Swapping residues in a nanobody against a PIN domain-containing protein

The target is a PIN domain-containing protein from Alphaproteobacteria: MRLLLDTHILLWATLATARLSRGERACLDAATEGVTVSAVALWELRLKWSTLHASGERKGPASPQVVAAAVEDIGWPMLPLLPRHAIAPLDPPLDHRDPFDELLLVQAQVEGCRLLTRDARLLGDPLAIGG

The starting binder is a 120-residue nanobody: QVQLQESGGGSVQAGGSLRLSCVASGSTGKLVFMDWYRQAPGKQRELVAGILSFGFIEYGDFVKGRFTISRDNAKNTVYLQMDSLKPEDTAVYYCAAGYRERGGIPTDYWGHGTQVTVSS

This is the structural model for those sequences.
Amino acid sequence: MRLLLDTHILLWATLATARLSRGERACLDAATEGVTVSAVALWELRLKWSTLHASGERKGPASPQVVAAAVEDIGWPMLPLLPRHAIAPLDPPLDHRDPFDELLLVQAQVEGCRLLTRDARLLGDPLAIGG
Amino acid sequence: QVQLQESGGGSVQAGGSLRLSCVASGSTGKLVFMDWYRQAPGKQRELVAGILSFGFIEYGDFVKGRFTISRDNAKNTVYLQMDSLKPEDTAVYYCAAGYRERGGIPTDYWGHGTQVTVSS
Repeated sequence: MRLLLDTHILLWATLATARLSRGERACLDAATEGVTVSAVALWELRLKWSTLHASGERKGPASPQVVAAAVEDIGWPMLPLLPRHAIAPLDPPLDHRDPFDELLLVQAQVEGCRLLTRDARLLGDPLAIGG
Repeated sequence: QVQLQESGGGSVQAGGSLRLSCVASGSTGKLVFMDWYRQAPGKQRELVAGILSFGFIEYGDFVKGRFTISRDNAKNTVYLQMDSLKPEDTAVYYCAAGYRERGGIPTDYWGHGTQVTVSS
């Protein structure tokens, strides 16, 4: 199985592994075809992290640079956002319109991955997997 | 191999305070995080507080401002100051730390735990 990580799983797997559930840890260990990290997840992290800094103080977990460096140290390949990801329709469509969730699911669809997530709203999708 | 040693547990009456310490030794990798967890009998282990290597702090929802995590990097020590303790805080408190020693995700290490008992 090839895994693609949602942004929260990515943060925990790189920076706070004790916060992963036993099931999520087992999914990462069972990814015999590898774990892939999306550049889209780094962009989502950047936006959420930056939006939280209206005062100039940071309450968010980490900059995308810290996470990207951790990904490199782990040895997980980075999946860029490619035109085929931007144009492919998601099948089935997502019930709610979060553009990051949709794009990560489209990338999983196009690249033949399962999306590891804890988000109950996504776990109804056939490509989503939970711990 | 990394070893974590908790200290500072004990018995106290409701409204009291305790300060837990956890010292990490034996690391050959880069520290990624240090966390405190707790587990009461028959309950799942839950995050109390955590601190990432670059200083980001997170607390469990039940903490509600009563506990404070801090770290002394020079001593490889994390602290948990627990104030306004309640009987429901009674649990074994565990230190956890993650180190990146090779390629791959961080390796998690756990202490043996320290008992905290809060009487009414």

The site centers on the target's mostly helical stretch from A13 to R19, with R25 nearby. It also takes in W49, a loop at G60 to A62, a helical surface bearing V66, A70, D73 and I74, and W76 just beyond. Numbering is sequential along each chain, with no antibody scheme, and residues below belong to the binder unless marked as the target's. All structures and effects on binding are a computer model's plausible guesses, not measurements. Each variant is built on the incumbent, the best design so far, and compared with it.

1. The E58Q variant looks like a step backward in the prediction. E58 in CDR2 lies against target R19 and forms a salt bridge with it, whereas the glutamine variant cannot be placed reliably. Losing the charge may matter in this setting, but there are no new contacts to check.

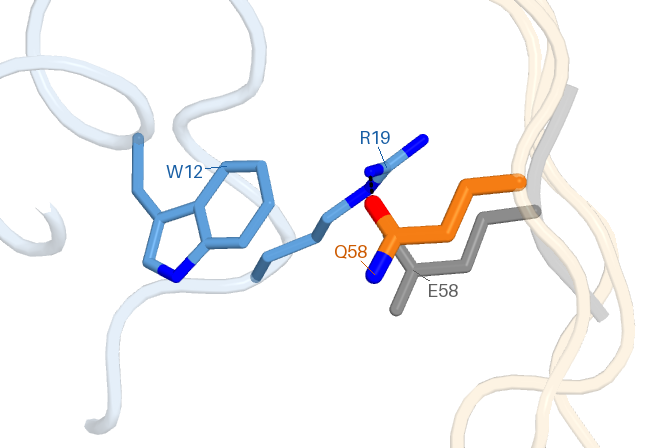
E58Q beside target W12 and R19, with the old side chain gray, the new one orange and target residues blue. These views use one predicted model apiece and draw its polar contacts as dashes; the text counts only contacts that most of the models share.

2. With G104R, the binder is expected to bind more tightly, and this becomes the incumbent. G104 in CDR3 shares a backbone hydrogen bond with target I74, which the arginine only grazes. Nearby, R100 and R102 gain salt bridges to target D73, and G103 pairs with that residue's backbone. This rearrangement probably outweighs the loss of L47's contact with target R19 and R100's hydrogen bond to target T14.

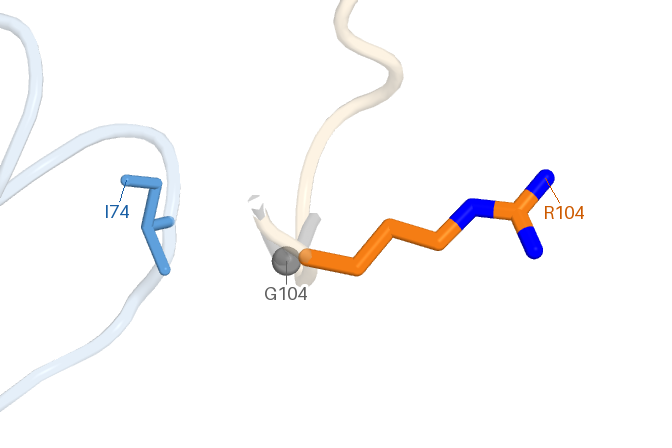
G104R beside target I74.

3. It seems from the model that the G50K variant binds less strongly than the incumbent. G50 in CDR2 just reaches target R19, while lysine brushes target L15 and A16. A long, charged side chain with no partner may fit poorly so near an arginine.

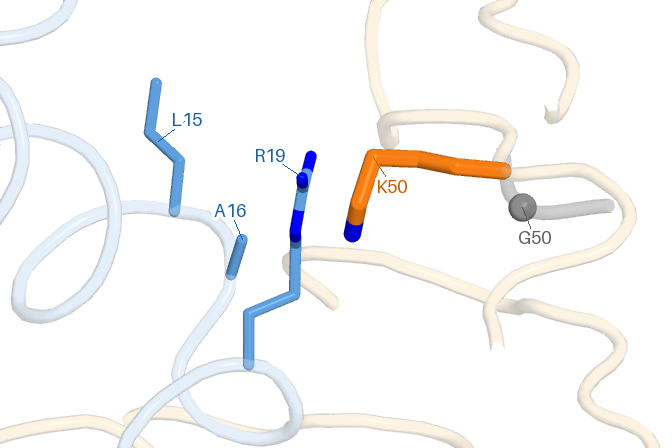
G50K with target L15, A16 and R19.

4. The F33S swap comes out as a predicted setback. The CDR1 ring covers target A16, T17 and A18, but serine reaches only the first, and R102 loses its salt bridge to target D73. These small target residues apparently suit a broad, flat partner.

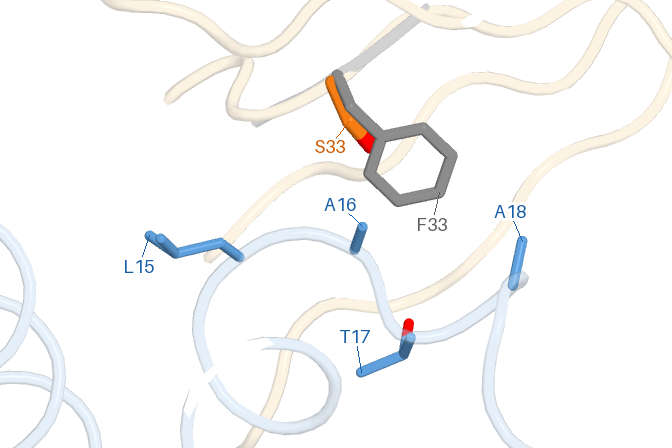
F33S with target L15 through A18.

5. With K30P, binding is expected to be about as tight, so the incumbent stays. Neither residue at this CDR1 position keeps a contact with the target. Small shifts elsewhere may cancel: P106 gains a hydrogen bond to target T17, for example, while D108 loses one.

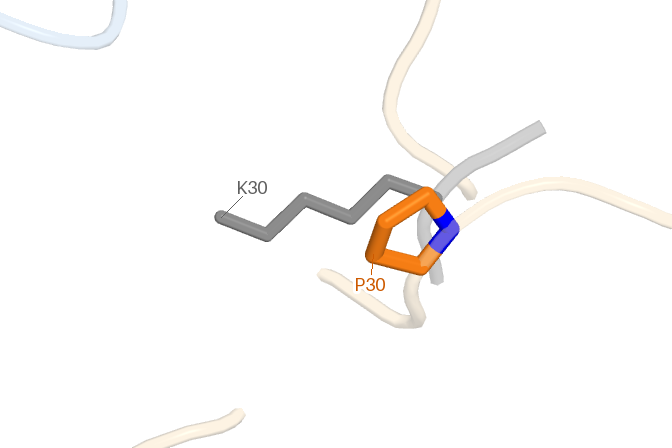
K30P, with no target residue close enough to draw.

6. The R100K variant seems, as modelled, to bind about as strongly as the incumbent, and is not kept. Lysine preserves this CDR3 position's salt bridge to target D73 but gives up packing against target A70 and I74. R102 loses its own bridge, while Y37 gains a hydrogen bond to target A18 and I105 meets target A13. Positive charge may matter more here than exact shape.

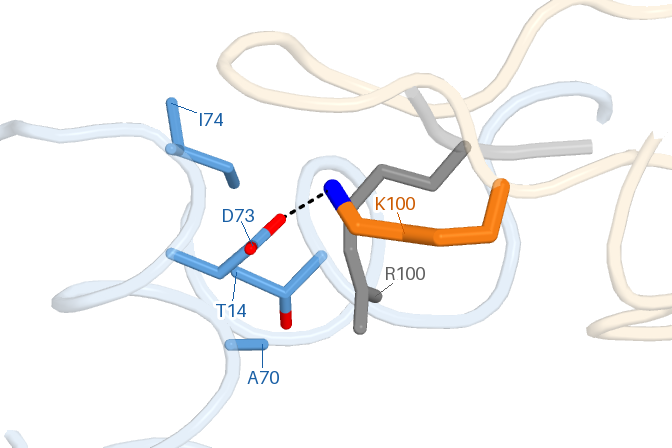
R100K with target T14, A70, D73 and I74.

7. Together, F56T, E58Q and R102P look like an improvement in the prediction, and all are carried forward. T56 in CDR2 keeps the ring's contact with target P61 and adds a hydrogen bond to its backbone, something a phenylalanine side chain cannot do. Q58 trades the salt bridge with target R19 for a hydrogen bond. P102 gives up its bridge and only skims target D73, though proline may stiffen CDR3. E58Q was unfavorable alone, so context evidently matters, but no single swap can take the credit.

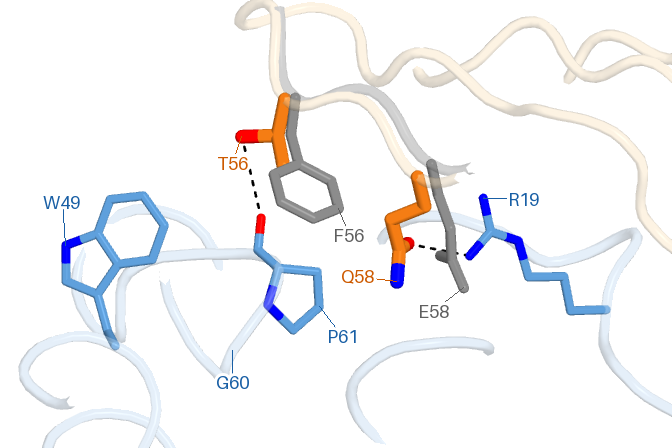
F56T and E58Q with target R19, W49, G60 and P61.

8. With P106V, the binder is expected to bind far less tightly. P106 in CDR3 rests on target T14 and T17, and its backbone hydrogen-bonds to target R25. The valine variant has no trustworthy arrangement on the target. Valine is also small and nonpolar, so proline's restraint of the backbone may be what is missed.

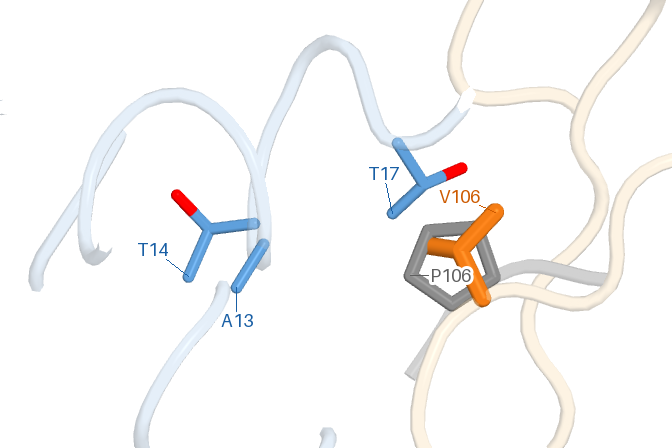
P106V with target A13, T14 and T17.

9. It appears that the R104L variant has weaker predicted binding than the incumbent. Both side chains make only glancing contact with target I74, so the contacts do not explain the difference. A polar residue may simply suit this edge of the interface better.

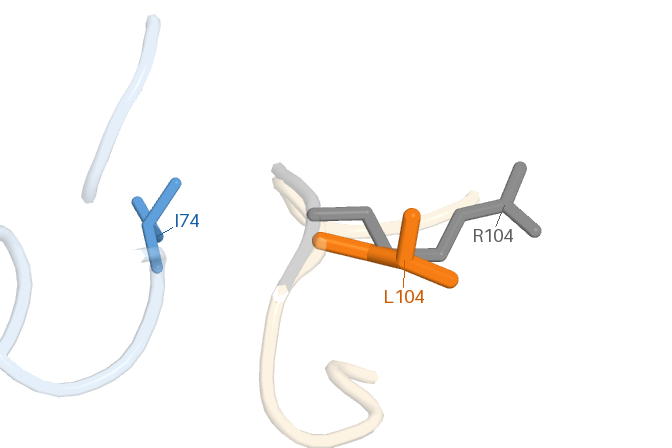
R104L beside target I74.

10. The G103S variant looks like a step back in the model. Serine keeps the backbone hydrogen bond with target D73, and P106 gains one to target T17, but R100 comes away from target I74. Glycine may allow a loop shape that serine adopts less easily.

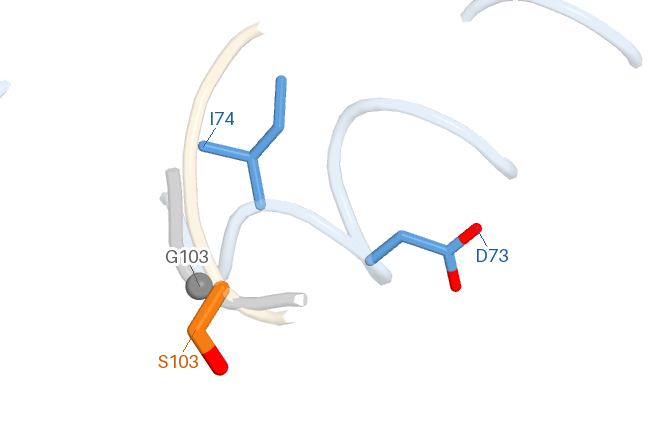
G103S with target D73 and I74.

11. With V32I, F54S and R104I, binding is expected to be much weaker. Position 32 in CDR1 still lies against target L15, and position 104 still hardly meets target I74. The visible change is in CDR2, where F54 leans on target V66 and serine holds no lasting contact. That lost hydrophobic pairing is a likely contributor, though this variant does not isolate it.

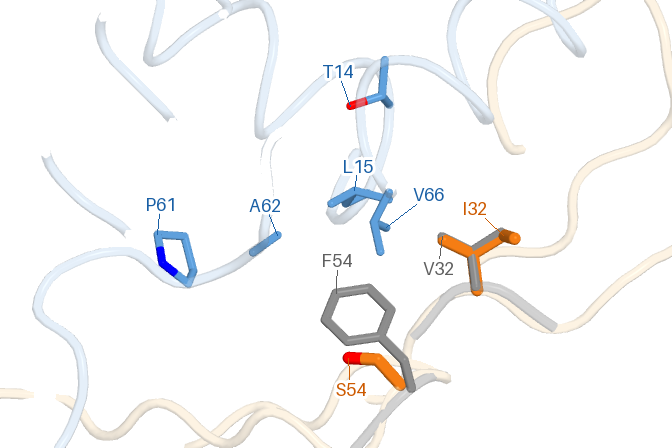
V32I and F54S with target T14, L15, P61, A62 and V66.

12. The model suggests that the F33L variant binds far less strongly than the incumbent. Like serine, leucine retains target A16 but loses target T17 and A18. The losses spread, with Y37 no longer packing against target A18, nor I105 against target R25. Hydrophobicity alone does not seem to replace the ring's reach.

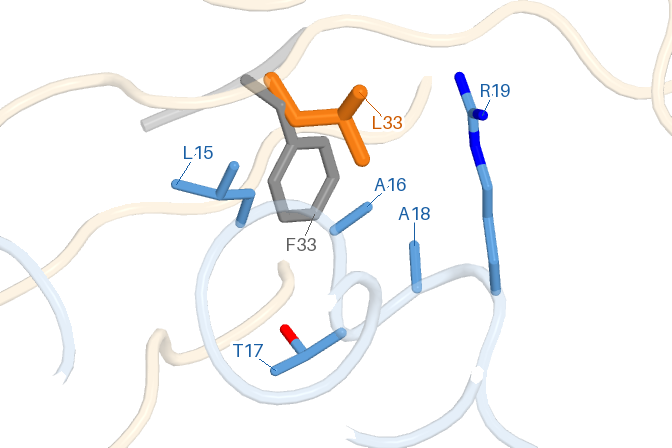
F33L with target L15 through R19.

13. The L52V swap looks like a loss in predicted binding. Both residues at this CDR2 position sit against target L15, so the contacts offer no clear cause. The shorter, beta-branched valine may fill the space less well.

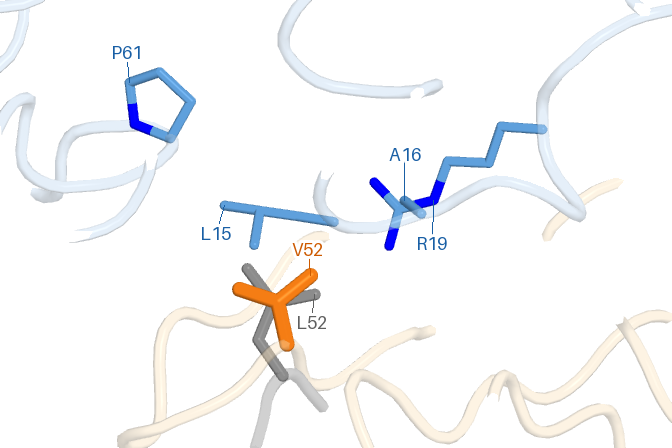
L52V with target L15, A16, R19 and P61.

14. With F33W, Q58D and R100L, the binder is expected to hold far less tightly. In the incumbent, F33 covers target A16 to A18, Q58 hydrogen-bonds to target R19, and R100 pairs with target D73. The variant cannot be positioned with confidence. A bulkier ring, a shorter side chain at 58 and a missing positive charge could each contribute.

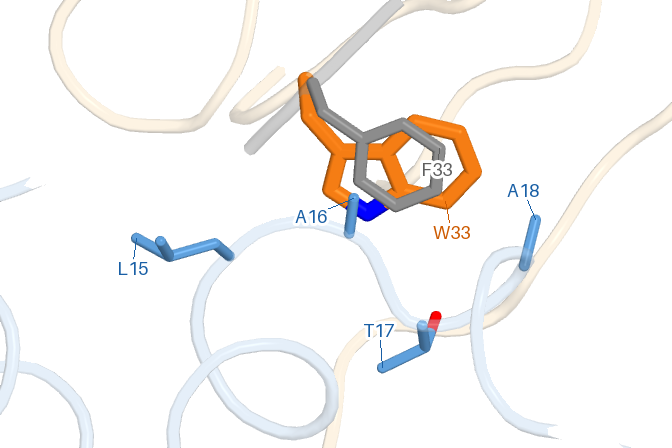
F33W with target L15 through A18.

15. It seems from the prediction that the S53I variant binds more strongly than the incumbent, which it replaces. Neither serine nor isoleucine at this CDR2 position steadily touches the target. However, T56 now meets target W49 and adds a backbone-to-backbone hydrogen bond with target P61, while framework Y37 bonds to the backbone of target A18. The benefit is presumably indirect, through the way CDR2 sits.

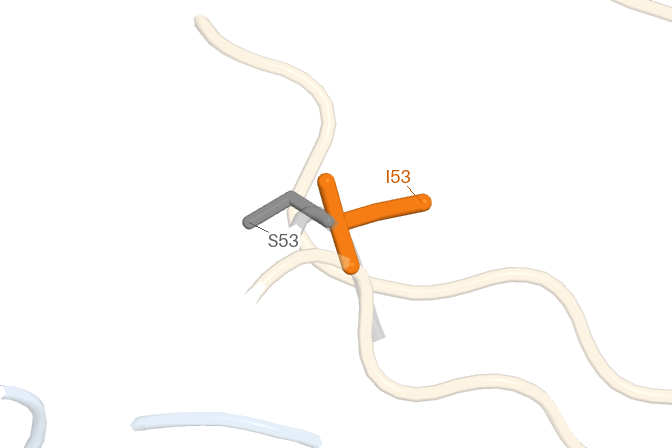
S53I, with no target residue close enough to draw.

16. The T56F, Q58E and P102R variant, which restores three starting residues, looks like a step backward in the model. Salt bridges to target R19 and D73 return, but position 56 loses target W49 and its hydrogen bonding with target P61. L52 also loses target P61, and R100 loses target I74. As in variant 7, extra salt bridges do not guarantee a better design.

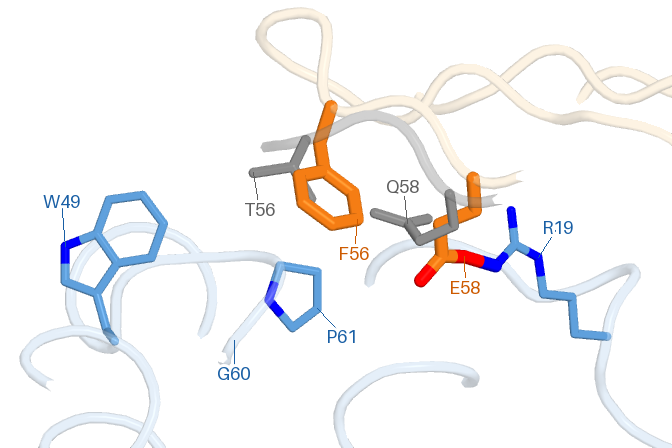
T56F and Q58E with target R19, W49, G60 and P61.

17. With R100G, binding is expected to be far weaker. Arginine lies along target A70 and I74 and pairs with target D73, while glycine keeps none of this. The contacts that Y37 and T56 gained with S53I also vanish. Since lysine was tolerated, a long, positive side chain appears to be the requirement.

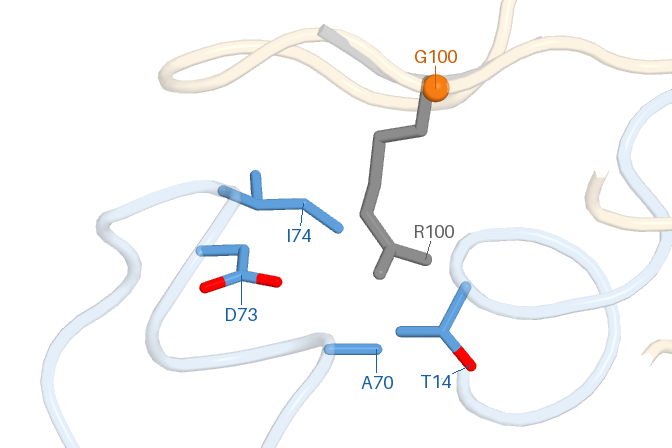
R100G with target T14, A70, D73 and I74.

18. The P106E variant seems, as computed, to bind less strongly than the incumbent. Glutamate hydrogen-bonds to target T17 and, through its backbone, to target R25, but lacks proline's packing against target T14. F33 also slips off target T17, and I105 off target I74. As with valine, losing proline may unsettle the loop, and the new polar contacts apparently do not compensate.

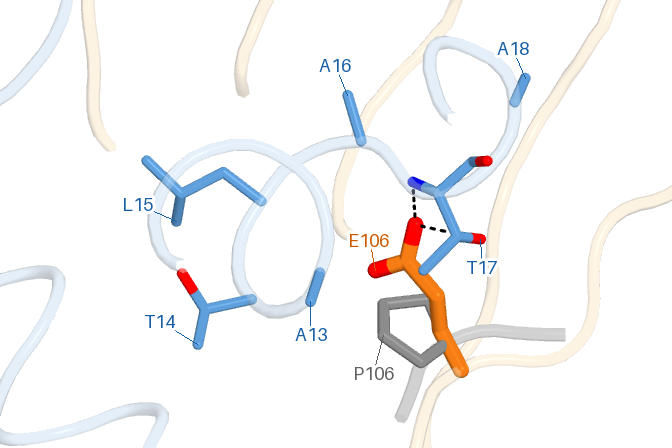
P106E with target A13 through A18.

The best design carries S53I, F56T, E58Q, R102P and G104R, has a confidently modelled interface, and is predicted to bind far better than the start: QVQLQESGGGSVQAGGSLRLSCVASGSTGKLVFMDWYRQAPGKQRELVAGILIFGTIQYGDFVKGRFTISRDNAKNTVYLQMDSLKPEDTAVYYCAAGYREPGRIPTDYWGHGTQVTVSS

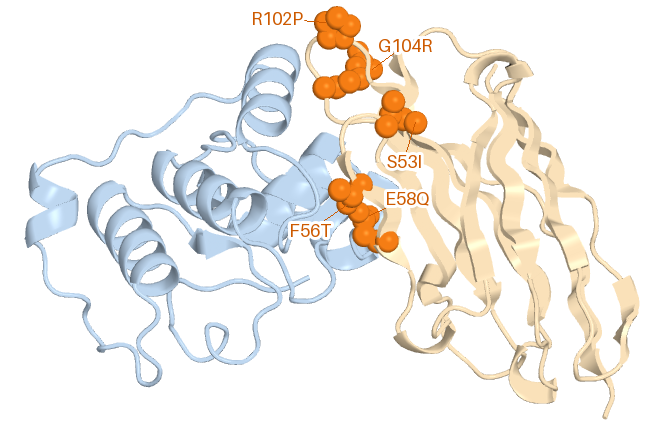
The final complex, with the target pale blue, the binder pale orange and side chains that differ from the start as orange spheres.

The predictions favor a binder that closely covers target T14 to R19, using phenylalanine at 33, leucine at 52 and proline at 106. Y37, L47, I105 and W110 add packing, and D35 and D108 pair with target R19 and R25 respectively, although none of these was varied.

Around the target's P61 loop and V66, they favor a small hydrogen-bonding residue at 56, judged only together with Q58 and P102, along with isoleucine at 53 and probably a large hydrophobic residue at 54. Near target D73, they favor a long, positive side chain at 100, glycine at 103 and arginine at 104.

They disfavor shrinking the side chains at 33 or 52, putting lysine at 50, stripping the side chain from 100, and replacing G103 or P106, which probably help CDR3 hold its shape against the target.